# Mutating an antibody Fv against a DsrE family protein

The starting design was an antibody Fv, with paired heavy and light variable domains, modelled across the strands and flanking helices of a DsrE family protein. Every complex described here was computed, and every binding outcome is a prediction rather than a measurement.

Target sequence: MAASEQSTLVVLTTGKEAFVRANAVLQMTLMVRKTGGMAVELLLLGPGVEILRSNQKNSAQFEQQLGELRRAGVRISVCEVSLANLGLTRDQMFDADVVKGGVEVGTRVGQGWNVLTF

Starting design: VH: QVQLVQSGAEVKKPGASVKVSCKASGYTISNYDIHWVRQAPGQGLEWMGYIYISIGWIKYNEKFRGKATMTSDTSASTAYMELSSLRSDDTAVYYCARRSRESRALDYWGQGTTVTVSS VL: DIVMTQSPSTLSASVGDRVTITCKASQDISAFLAWYQQKPGKAPKLLISDATTLQSGVPSRFSGSGSGTEFTLTISSLQPDDFATYFCQQYLDYPWTFGQGTKLEIK

The two are predicted to dock like this:
């Protein structure tokens, strides 16, 4: 059985170790949303949660990109375990929906969503 | 079946505090945000903030920062909101609500807790 | 803060009427809008999420439309159970905000 509507979860695991690559994935996510006419969600997982830090060199750029995604209708979530493992607290982060990353992925797979991991 | 059951009505004097509980059943509370919404008499709904239970990540509406304190007890499947330094204009019904992971809207609500602050 | 403005504030209608309630956002909120129904003394009940998606168990006479800044809730044939107050709510950006409500009264 195929899903009746296309929906995509983009899982971003790349953070400050490759910010140019992370930027490209954020831009691709925006274009998938704009050109595909489908539901798109972004999950920040592992090192990818660093995209949300409000106190780093690239914070202003990422804040702008995350804002563009949100206004285009992309829901942005962040893995709780990844936040805890990196010792990150709420006051160090831009806003995003905190989820259990494995539960989020499992739920979307069960719903027949496309899952793209970077 | 998802259910949120809140603690009973409270009558308090100005300057006191109150702690409202919100007990969840029928789902795993740590997988979800719990949001708090107030409704003053004859008024609309006002979002107060949320707590993501598993790691205690909290966002307050700035209007309520310092007034409201959100906490949780995962072993009791319960979220709490404490209001401090109560004033008469804190008189309202206070709701807890769960945010859907599907739609991200508030899909299940507690029955509400009336807090009355009178001198 | 994103301001949500509903119109009308009060609407009088008869059973069987088609009614429409409008919600306007002060900025583009894409489709991040929900509609709630509230009866006196009761908690709000989610009717519609993401502007158009009907919550499970909600009668099909309810429908939502719109995106961006203007949204509508339509009840195609009003039933006695539908007399209540209706709220829209945006969840694009914090703080989340509600419209002031539309009270639907029996004519």
């Amino acid at each position: 059985m195929a899903a009746s509507e296309q929906s995509t979860l983009v899982v971003l695991t790349t953070g400050k170790e490759a910010f140019v690559r992370a930027n490209a994935v954020l831009q691709m996510t925006l274009m998938v949303r704009k050109t595909g006419g489908m539901a798109v969600e972004l999950l920040l997982l592992g090192p990818g949660v660093e995209i949300l830090r409000s106190n780093q060199k690239n914070s202003a750029q990422f804040e702008q990109q995350l804002g563009e995604l949100r206004r285009a209708g992309v829901r942005i979530s962040v893995c709780e375990v990844s936040l805890a493992n990196l010792g990150l607290t709420r006051d160090q982060m831009f806003d995003a929906d905190v989820v259990k990353g494995g539960v989020e992925v499992g739920t979307r797979v069960g719903q027949g969503w496309n899952v793209l991991t970077f | 079946q998802v259910q949120l059951v809140q603690s009973g009505a409270e009558v308090k004097k100005p300057g006191a505090s109150v702690k409202v509980s919100c007990k969840a059943s029928g789902y795993t509370i740590s997988n979800y945000d719990i949001h708090w919404v107030r409704q003053a008499p004859g008024q609309g709904l006002e979002w107060m903030g949320y707590i993501y239970i598993s790691i205690g990540w909290i966002k307050y509406n700035e209007k309520f920062r310092g007034k409201a304190t959100m906490t949780s007890d995962t072993s009791a499947s319960t979220a709490y909101m404490e209001l401090s330094s109560l004033r008469s204009d804190d008189t309202a019904v206070y709701y807890c609500a769960r945010r859907s992971r599907e739609s991200r809207a508030l899909d299940y609500w507690g029955q509400g807790t009336t807090v009355t602050v009178s001198s | 803060d994103i301001v949500m403005t509903q119109s009308p504030s009060t609407l009088s209608a008869s059973v069987g009427d088609r009614v429409t309630i409008t919600c306007k956002a002060s900025q583009d909120i894409s489709a991040f809008l929900a509609w709630y129904q509230q009866k006196p003394g009761k908690a709000p009940k989610l009717l519609i999420s993401d502007a158009t998606t009907l919550q499970s168990g909600v009668p099909s006479r309810f429908s939502g439309s719109g995106s961006g800044t203007e949204f509508t809730l339509t009840i195609s044939s009003l039933q006695p159970d539908d007399f209540a107050t209706y709220f829209c709510q945006q969840y694009l950006d914090y703080p989340w905000t509600f419209g002031q409500g539309t009270k639907l009264e029996i004519k």

Residues were numbered sequentially along each chain, not by an antibody scheme. In CDR-H2, heavy Tyr52 and Ser54 hydrogen bonded to target Glu80, while heavy Trp57 lay against target Leu83, Arg90, Met93 and Val98. CDR-H3 met a patch of mixed charge, where heavy Arg104 formed salt bridges with target Glu41, Asp97 and Glu104, close to target Arg75 and Arg108. Light Phe32 and Asp50 also engaged target Arg75.

## Trial 1: heavy E102R

Predicted binding was essentially unchanged by heavy E102R, and the starting design remained the parent. The CDR-H3 glutamate had formed a salt bridge with target Arg108. The arginine instead rested on target Thr107 and made backbone hydrogen bonds with target Arg108 and Gln111. These and other new contacts may have offset the lost charge pair.

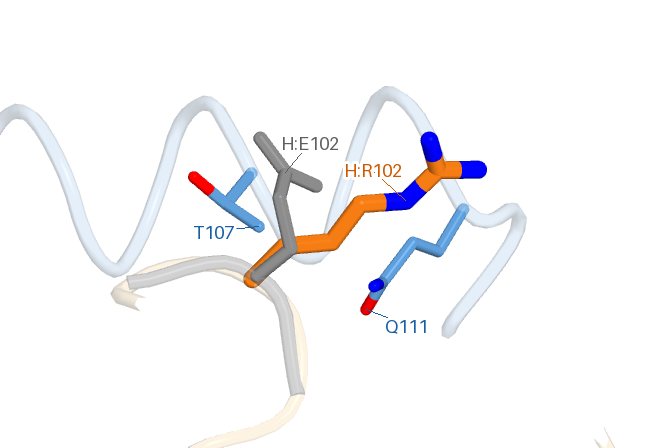
Heavy E102R near target Thr107 and Gln111, with the old binder laid onto the new pose, the old side chain gray, the new one orange and target residues blue. Only one of the repeated predictions is pictured each time, with dashes for its possible hydrogen bonds; the description keeps to bonds found in a majority of the models.

## Trial 2: heavy R99V

Heavy R99V was predicted to strengthen binding and was carried forward. The CDR-H3 arginine had paired with target Asp97, whereas the valine made no lasting target contact. The pose shifted, bringing heavy Arg101 against target Val103 and heavy Glu102 against target Thr107. The benefit may therefore have come from a smaller side chain letting the loop settle differently, even at the cost of a salt bridge.

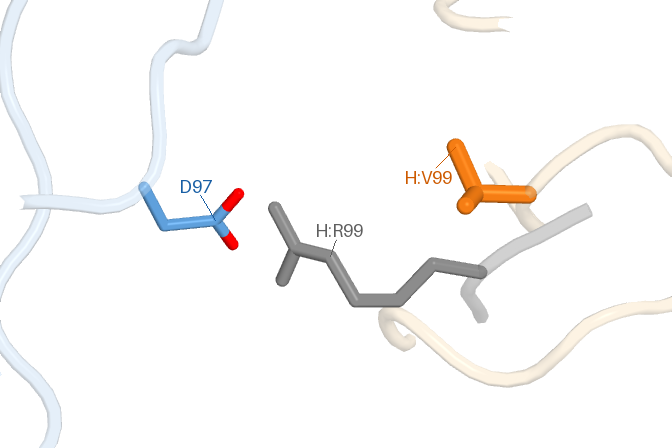
Heavy R99V beside target Asp97.

## Trial 3: heavy Y52F and R104F

Together, heavy Y52F and R104F were computed to be strongly unfavorable. The variant could not be placed reliably on the target, so its contacts were unknown. In the parent, heavy Tyr52 had hydrogen bonded to target Glu80, and heavy Arg104 had paired with target Asp97. Phenylalanine offers neither a hydroxyl nor a charge to these carboxylates, so either mutation could have contributed.

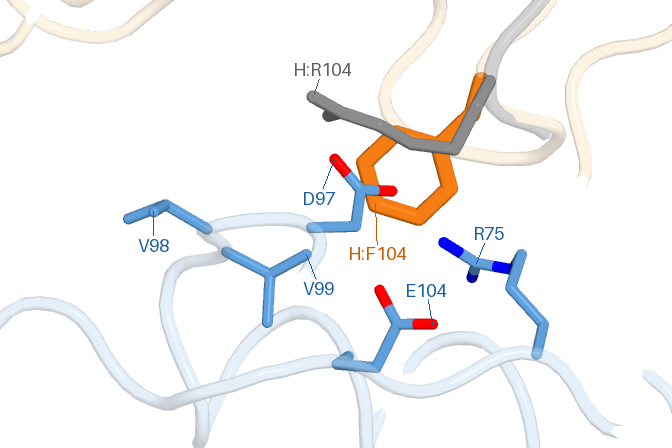
Heavy R104F, with the variant laid onto the parent's pose, near target Arg75, Asp97 and Glu104.

## Trial 4: light D93E

Light D93E reduced predicted binding. The CDR-L3 aspartate had formed a salt bridge with target Arg70, but the glutamate found no steady partner. Light Gln27 also lost its hydrogen bond to the backbone of that arginine. Since the charge was the same, the extra methylene probably put the carboxylate out of position.

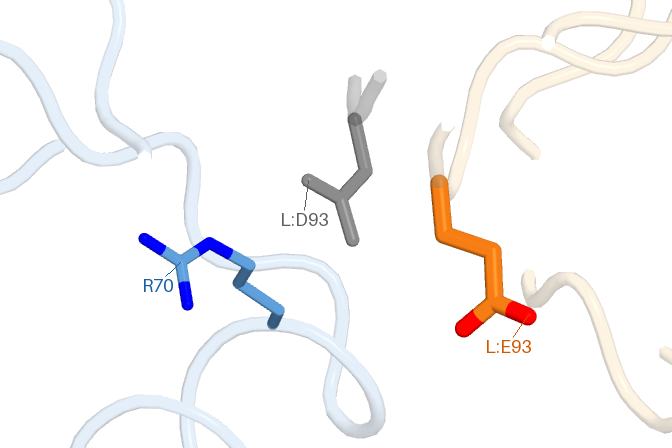
Light D93E beside target Arg70.

## Trial 5: heavy N31D and light Y94K

The combination of heavy N31D and light Y94K was predicted to stabilize the complex, and it became the parent. In CDR-H1, heavy Asp31 kept the asparagine's contact with target Lys100 and added a salt bridge. In CDR-L3, light Lys94 replaced a hydrogen bond to target Asp97 with salt bridges to both target Asp95 and Asp97, although heavy Lys59 and Arg104 lost theirs to those residues. Each mutation placed a complementary charge, a plausible source of the gain, but neither was tested alone.

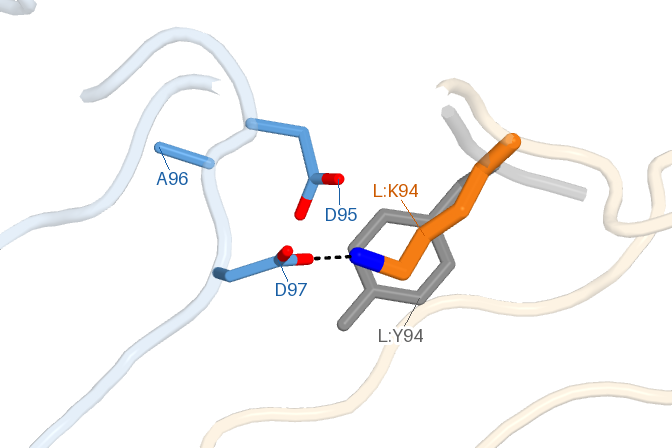
Light Y94K with target Asp95, Ala96 and Asp97.

## Trial 6: heavy I29F and light Y91T

Predicted binding improved with heavy I29F and light Y91T, and both were kept. Light Tyr91 in CDR-L3 had only grazed target Arg75, whereas the smaller threonine hydrogen bonded to it. Heavy Ser103 gained a backbone hydrogen bond to the same arginine, and heavy Arg104 regained salt bridges with target Glu41 and Asp97, while light Lys94 lost its bridge to target Asp95. Heavy position 29 in CDR-H1 had no steady target contact before or after, so any contribution from it was presumably indirect.

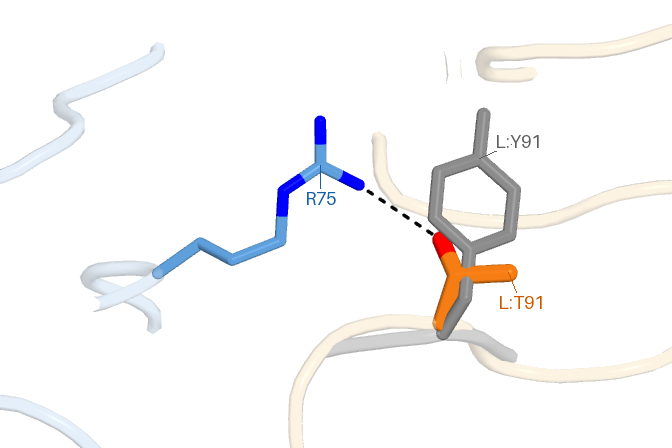
Light Y91T beside target Arg75.

## Trial 7: heavy R101G and R104S

Heavy R101G with R104S was predicted to weaken binding greatly. In CDR-H3, the glycine gave up packing against target Val103 and only brushed target Thr107. The serine hydrogen bonded to target Arg75 but lacked the salt bridges to target Glu41, Asp97 and Glu104. Leaving those acids without their arginine was a likely cost, though a more flexible loop may also have mattered.

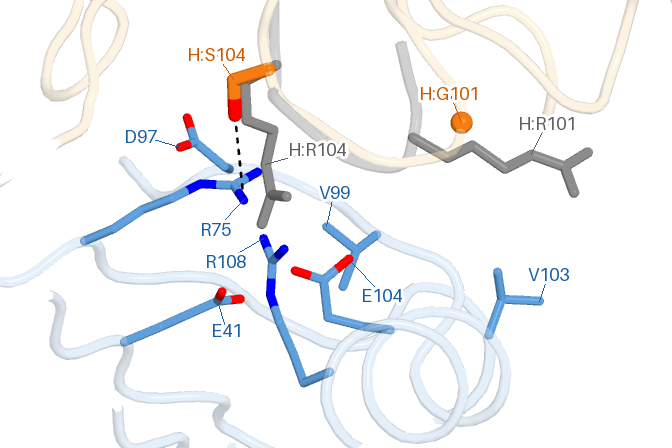
Heavy R104S and R101G among target Glu41, Arg75, Asp97, Val103 and Glu104.

## Trial 8: light F32Y and T91K

Light F32Y and T91K were computed to be unfavorable as a pair. In CDR-L1, the tyrosine preserved the ring's packing against target Glu41 and Arg75 and added a hydrogen bond to the glutamate. The lysine, however, replaced a hydrogen bond to target Arg75 with a nearby positive charge, and heavy Ser103 lost its bond to that arginine too. Repulsion may have outweighed anything the tyrosine offered.

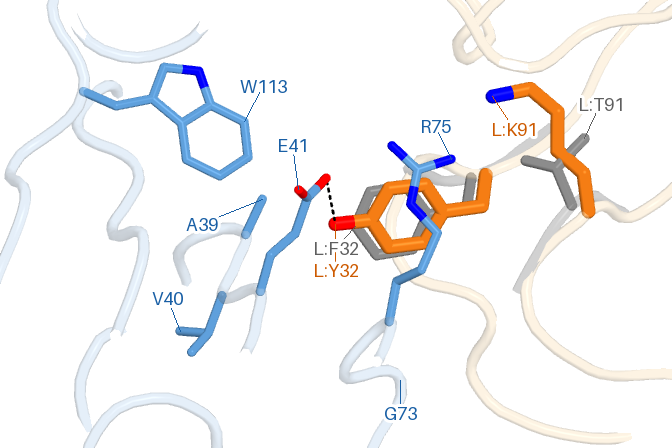
Light F32Y and T91K near target Glu41, Gly73 and Arg75.

## Trial 9: heavy G56S and light L92F

With heavy G56S and light L92F, predicted binding was reduced. Heavy position 56 in CDR-H2 made no lasting target contact in either form. In CDR-L3, the phenylalanine kept the leucine's contacts with target Gly73, Val74 and Arg75 and also reached target Arg70. Yet light Thr91 and heavy Ser103 both lost their hydrogen bonds to target Arg75, suggesting that the larger ring disturbed its neighbors.

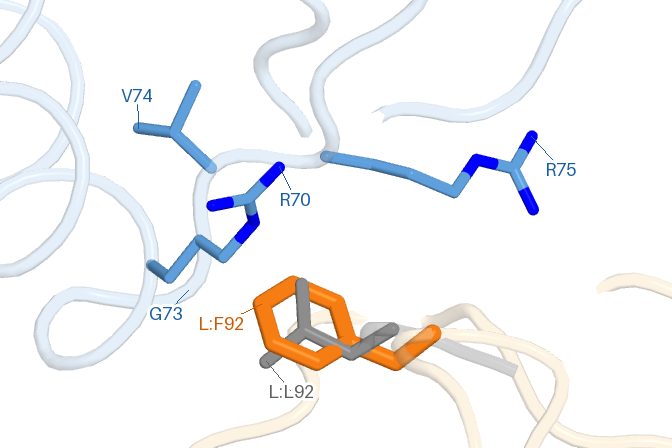
Light L92F with target Arg70, Gly73, Val74 and Arg75.

## Trial 10: heavy Y52A and light F32W

Heavy Y52A plus light F32W was predicted to destabilize the complex severely. The alanine lost the tyrosine's hydrogen bond to target Glu80 and its packing against target Glu80 and Val98. The pose shifted, and the tryptophan lay along target Gly73, Val74 and Arg75, bonding to the backbone of target Arg70 but leaving target Glu41. The missing ring, the bulkier one, or both could have been responsible.

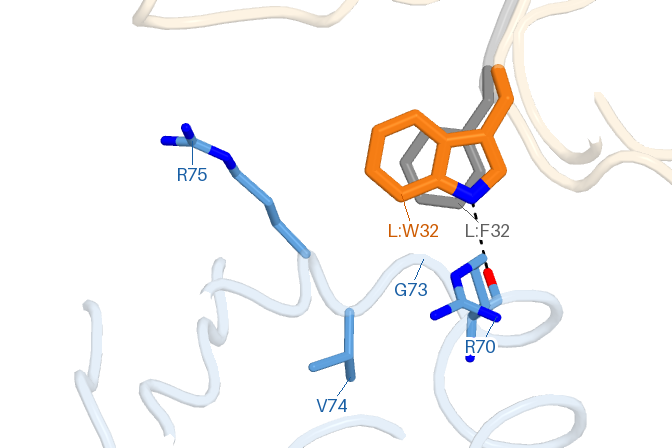
Light F32W near target Arg70, Gly73, Val74 and Arg75, with the old binder laid onto the new pose.

## Trial 11: heavy I55E and K59Y

Two CDR-H2 mutations, heavy I55E and K59Y, were predicted to weaken binding. The isoleucine had rested against target Glu80, and the glutamate put a like charge in that spot. The tyrosine kept the lysine's contact with target Asp95 while removing a positive charge near target Arg90. Repulsion between the acids seemed the likelier cost, along with lost salt bridges to target Lys100 and Glu41 elsewhere.

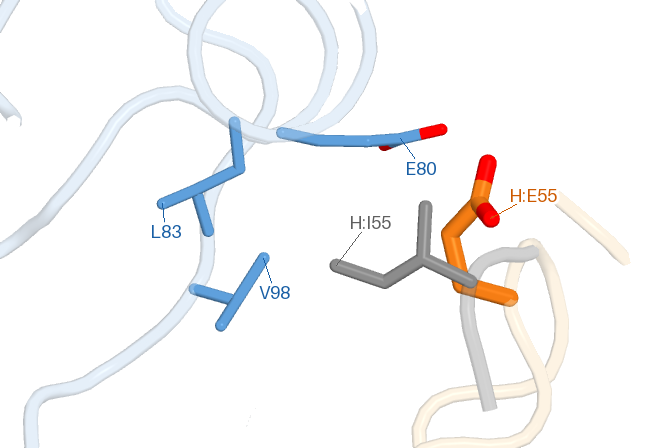
Heavy I55E with target Glu80, Leu83 and Val98.

## Trial 12: heavy S103W

Heavy S103W was computed to be unfavorable. The tryptophan in CDR-H3 leaned on target Gln111, but the serine's backbone hydrogen bond to target Arg75 disappeared. Accommodating the large ring probably moved the main chain out of bonding position.

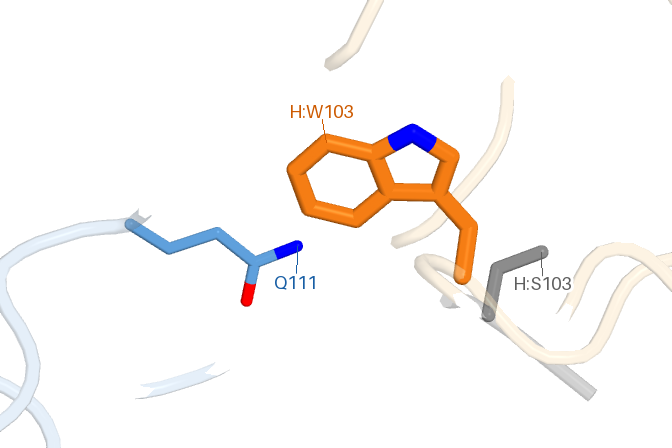
Heavy S103W beside target Gln111.

## Trial 13: light D28L and S30W

Predicted binding was sharply reduced by light D28L and S30W in CDR-L1. The leucine abolished a salt bridge with target Arg33. Where the serine had touched only target Gly73, the tryptophan also covered target Arg33 and Ala72 and bonded to the backbone of target Arg71 and Ala72. The broader contact apparently could not repay the lost charge pair and the loss of hydrogen bonds from light Thr91 and heavy Ser103 to target Arg75.

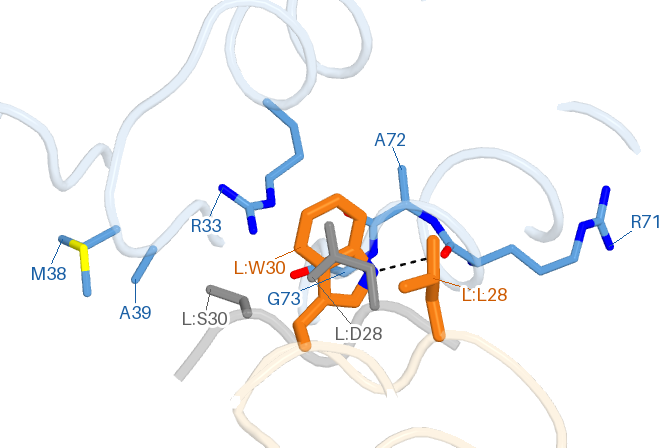
Light S30W and D28L near target Arg33, Arg71, Ala72 and Gly73.

## Trial 14: light D28K

On its own, light D28K was predicted to destabilize the complex. The salt bridge with target Arg33 gave way to glancing contacts with that residue and the stretch from target Arg70 to Gly73. This arginine-rich surface appeared to prefer an acid, consistent with the leucine result in the previous trial.

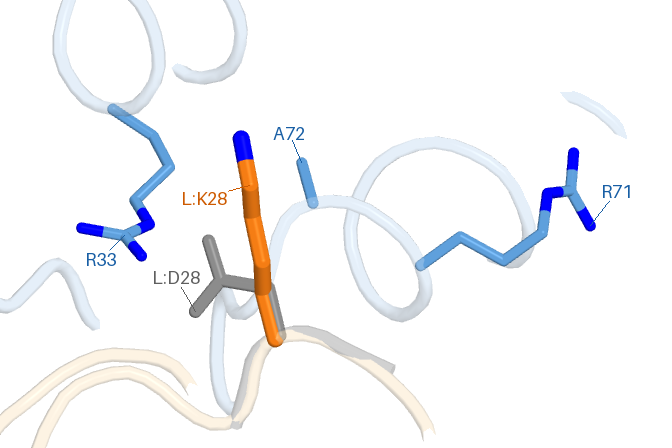
Light D28K with target Arg33, Arg71 and Ala72.

## The final design

The best design came from trial 6 and carried heavy I29F, N31D and R99V with light Y91T and Y94K. Its predicted binding was greatly improved over the start, and its interface was modelled with confidence.

Final design: VH: QVQLVQSGAEVKKPGASVKVSCKASGYTFSDYDIHWVRQAPGQGLEWMGYIYISIGWIKYNEKFRGKATMTSDTSASTAYMELSSLRSDDTAVYYCARVSRESRALDYWGQGTTVTVSS VL: DIVMTQSPSTLSASVGDRVTITCKASQDISAFLAWYQQKPGKAPKLLISDATTLQSGVPSRFSGSGSGTEFTLTISSLQPDDFATYFCQQTLDKPWTFGQGTKLEIK

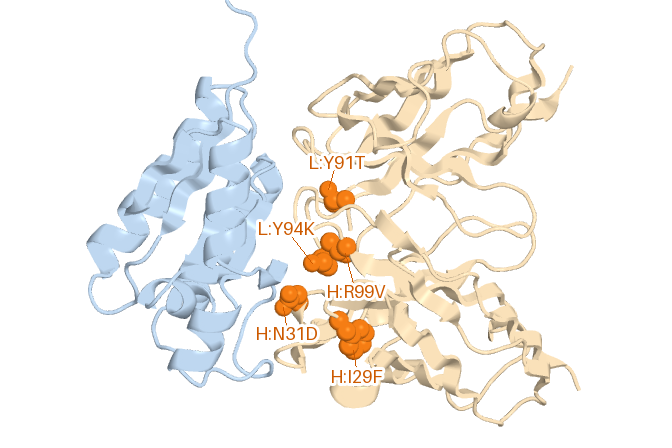
The whole final complex, with the target pale blue, the binder pale orange and side chains that differ from the start as orange spheres.

## What this target wants from a binder

The predictions favored charges matched to each patch of the target. Heavy Arg104 served target Glu41, Asp97 and Glu104, joined at target Asp97 by light Lys94. Aspartates at heavy 31, light 28 and light 93 met target Lys100, Arg33 and Arg70, respectively. Single mutations supported the two light-chain aspartates, while the evidence for the others came from pairs.

Around target Arg75, the favored arrangement combined small polar residues, light Thr91 and heavy Ser103, with packing from light Phe32 and Leu92. Every variant that lost the heavy Ser103 hydrogen bond had weaker predicted binding, even when it gained other contacts. In CDR-H2, the best design kept a ring and hydroxyl at heavy Tyr52 and an uncharged heavy Ile55 beside target Glu80. Heavy Trp57 covered a largely hydrophobic patch but was never varied.

The predictions argued against like charges beside target Arg75 or Glu80, extra aromatic bulk around target Arg75, and a longer acid at light 93. Not every salt bridge needed preserving, however: at heavy 99, they preferred a valine with no steady target contact to an arginine paired with target Asp97.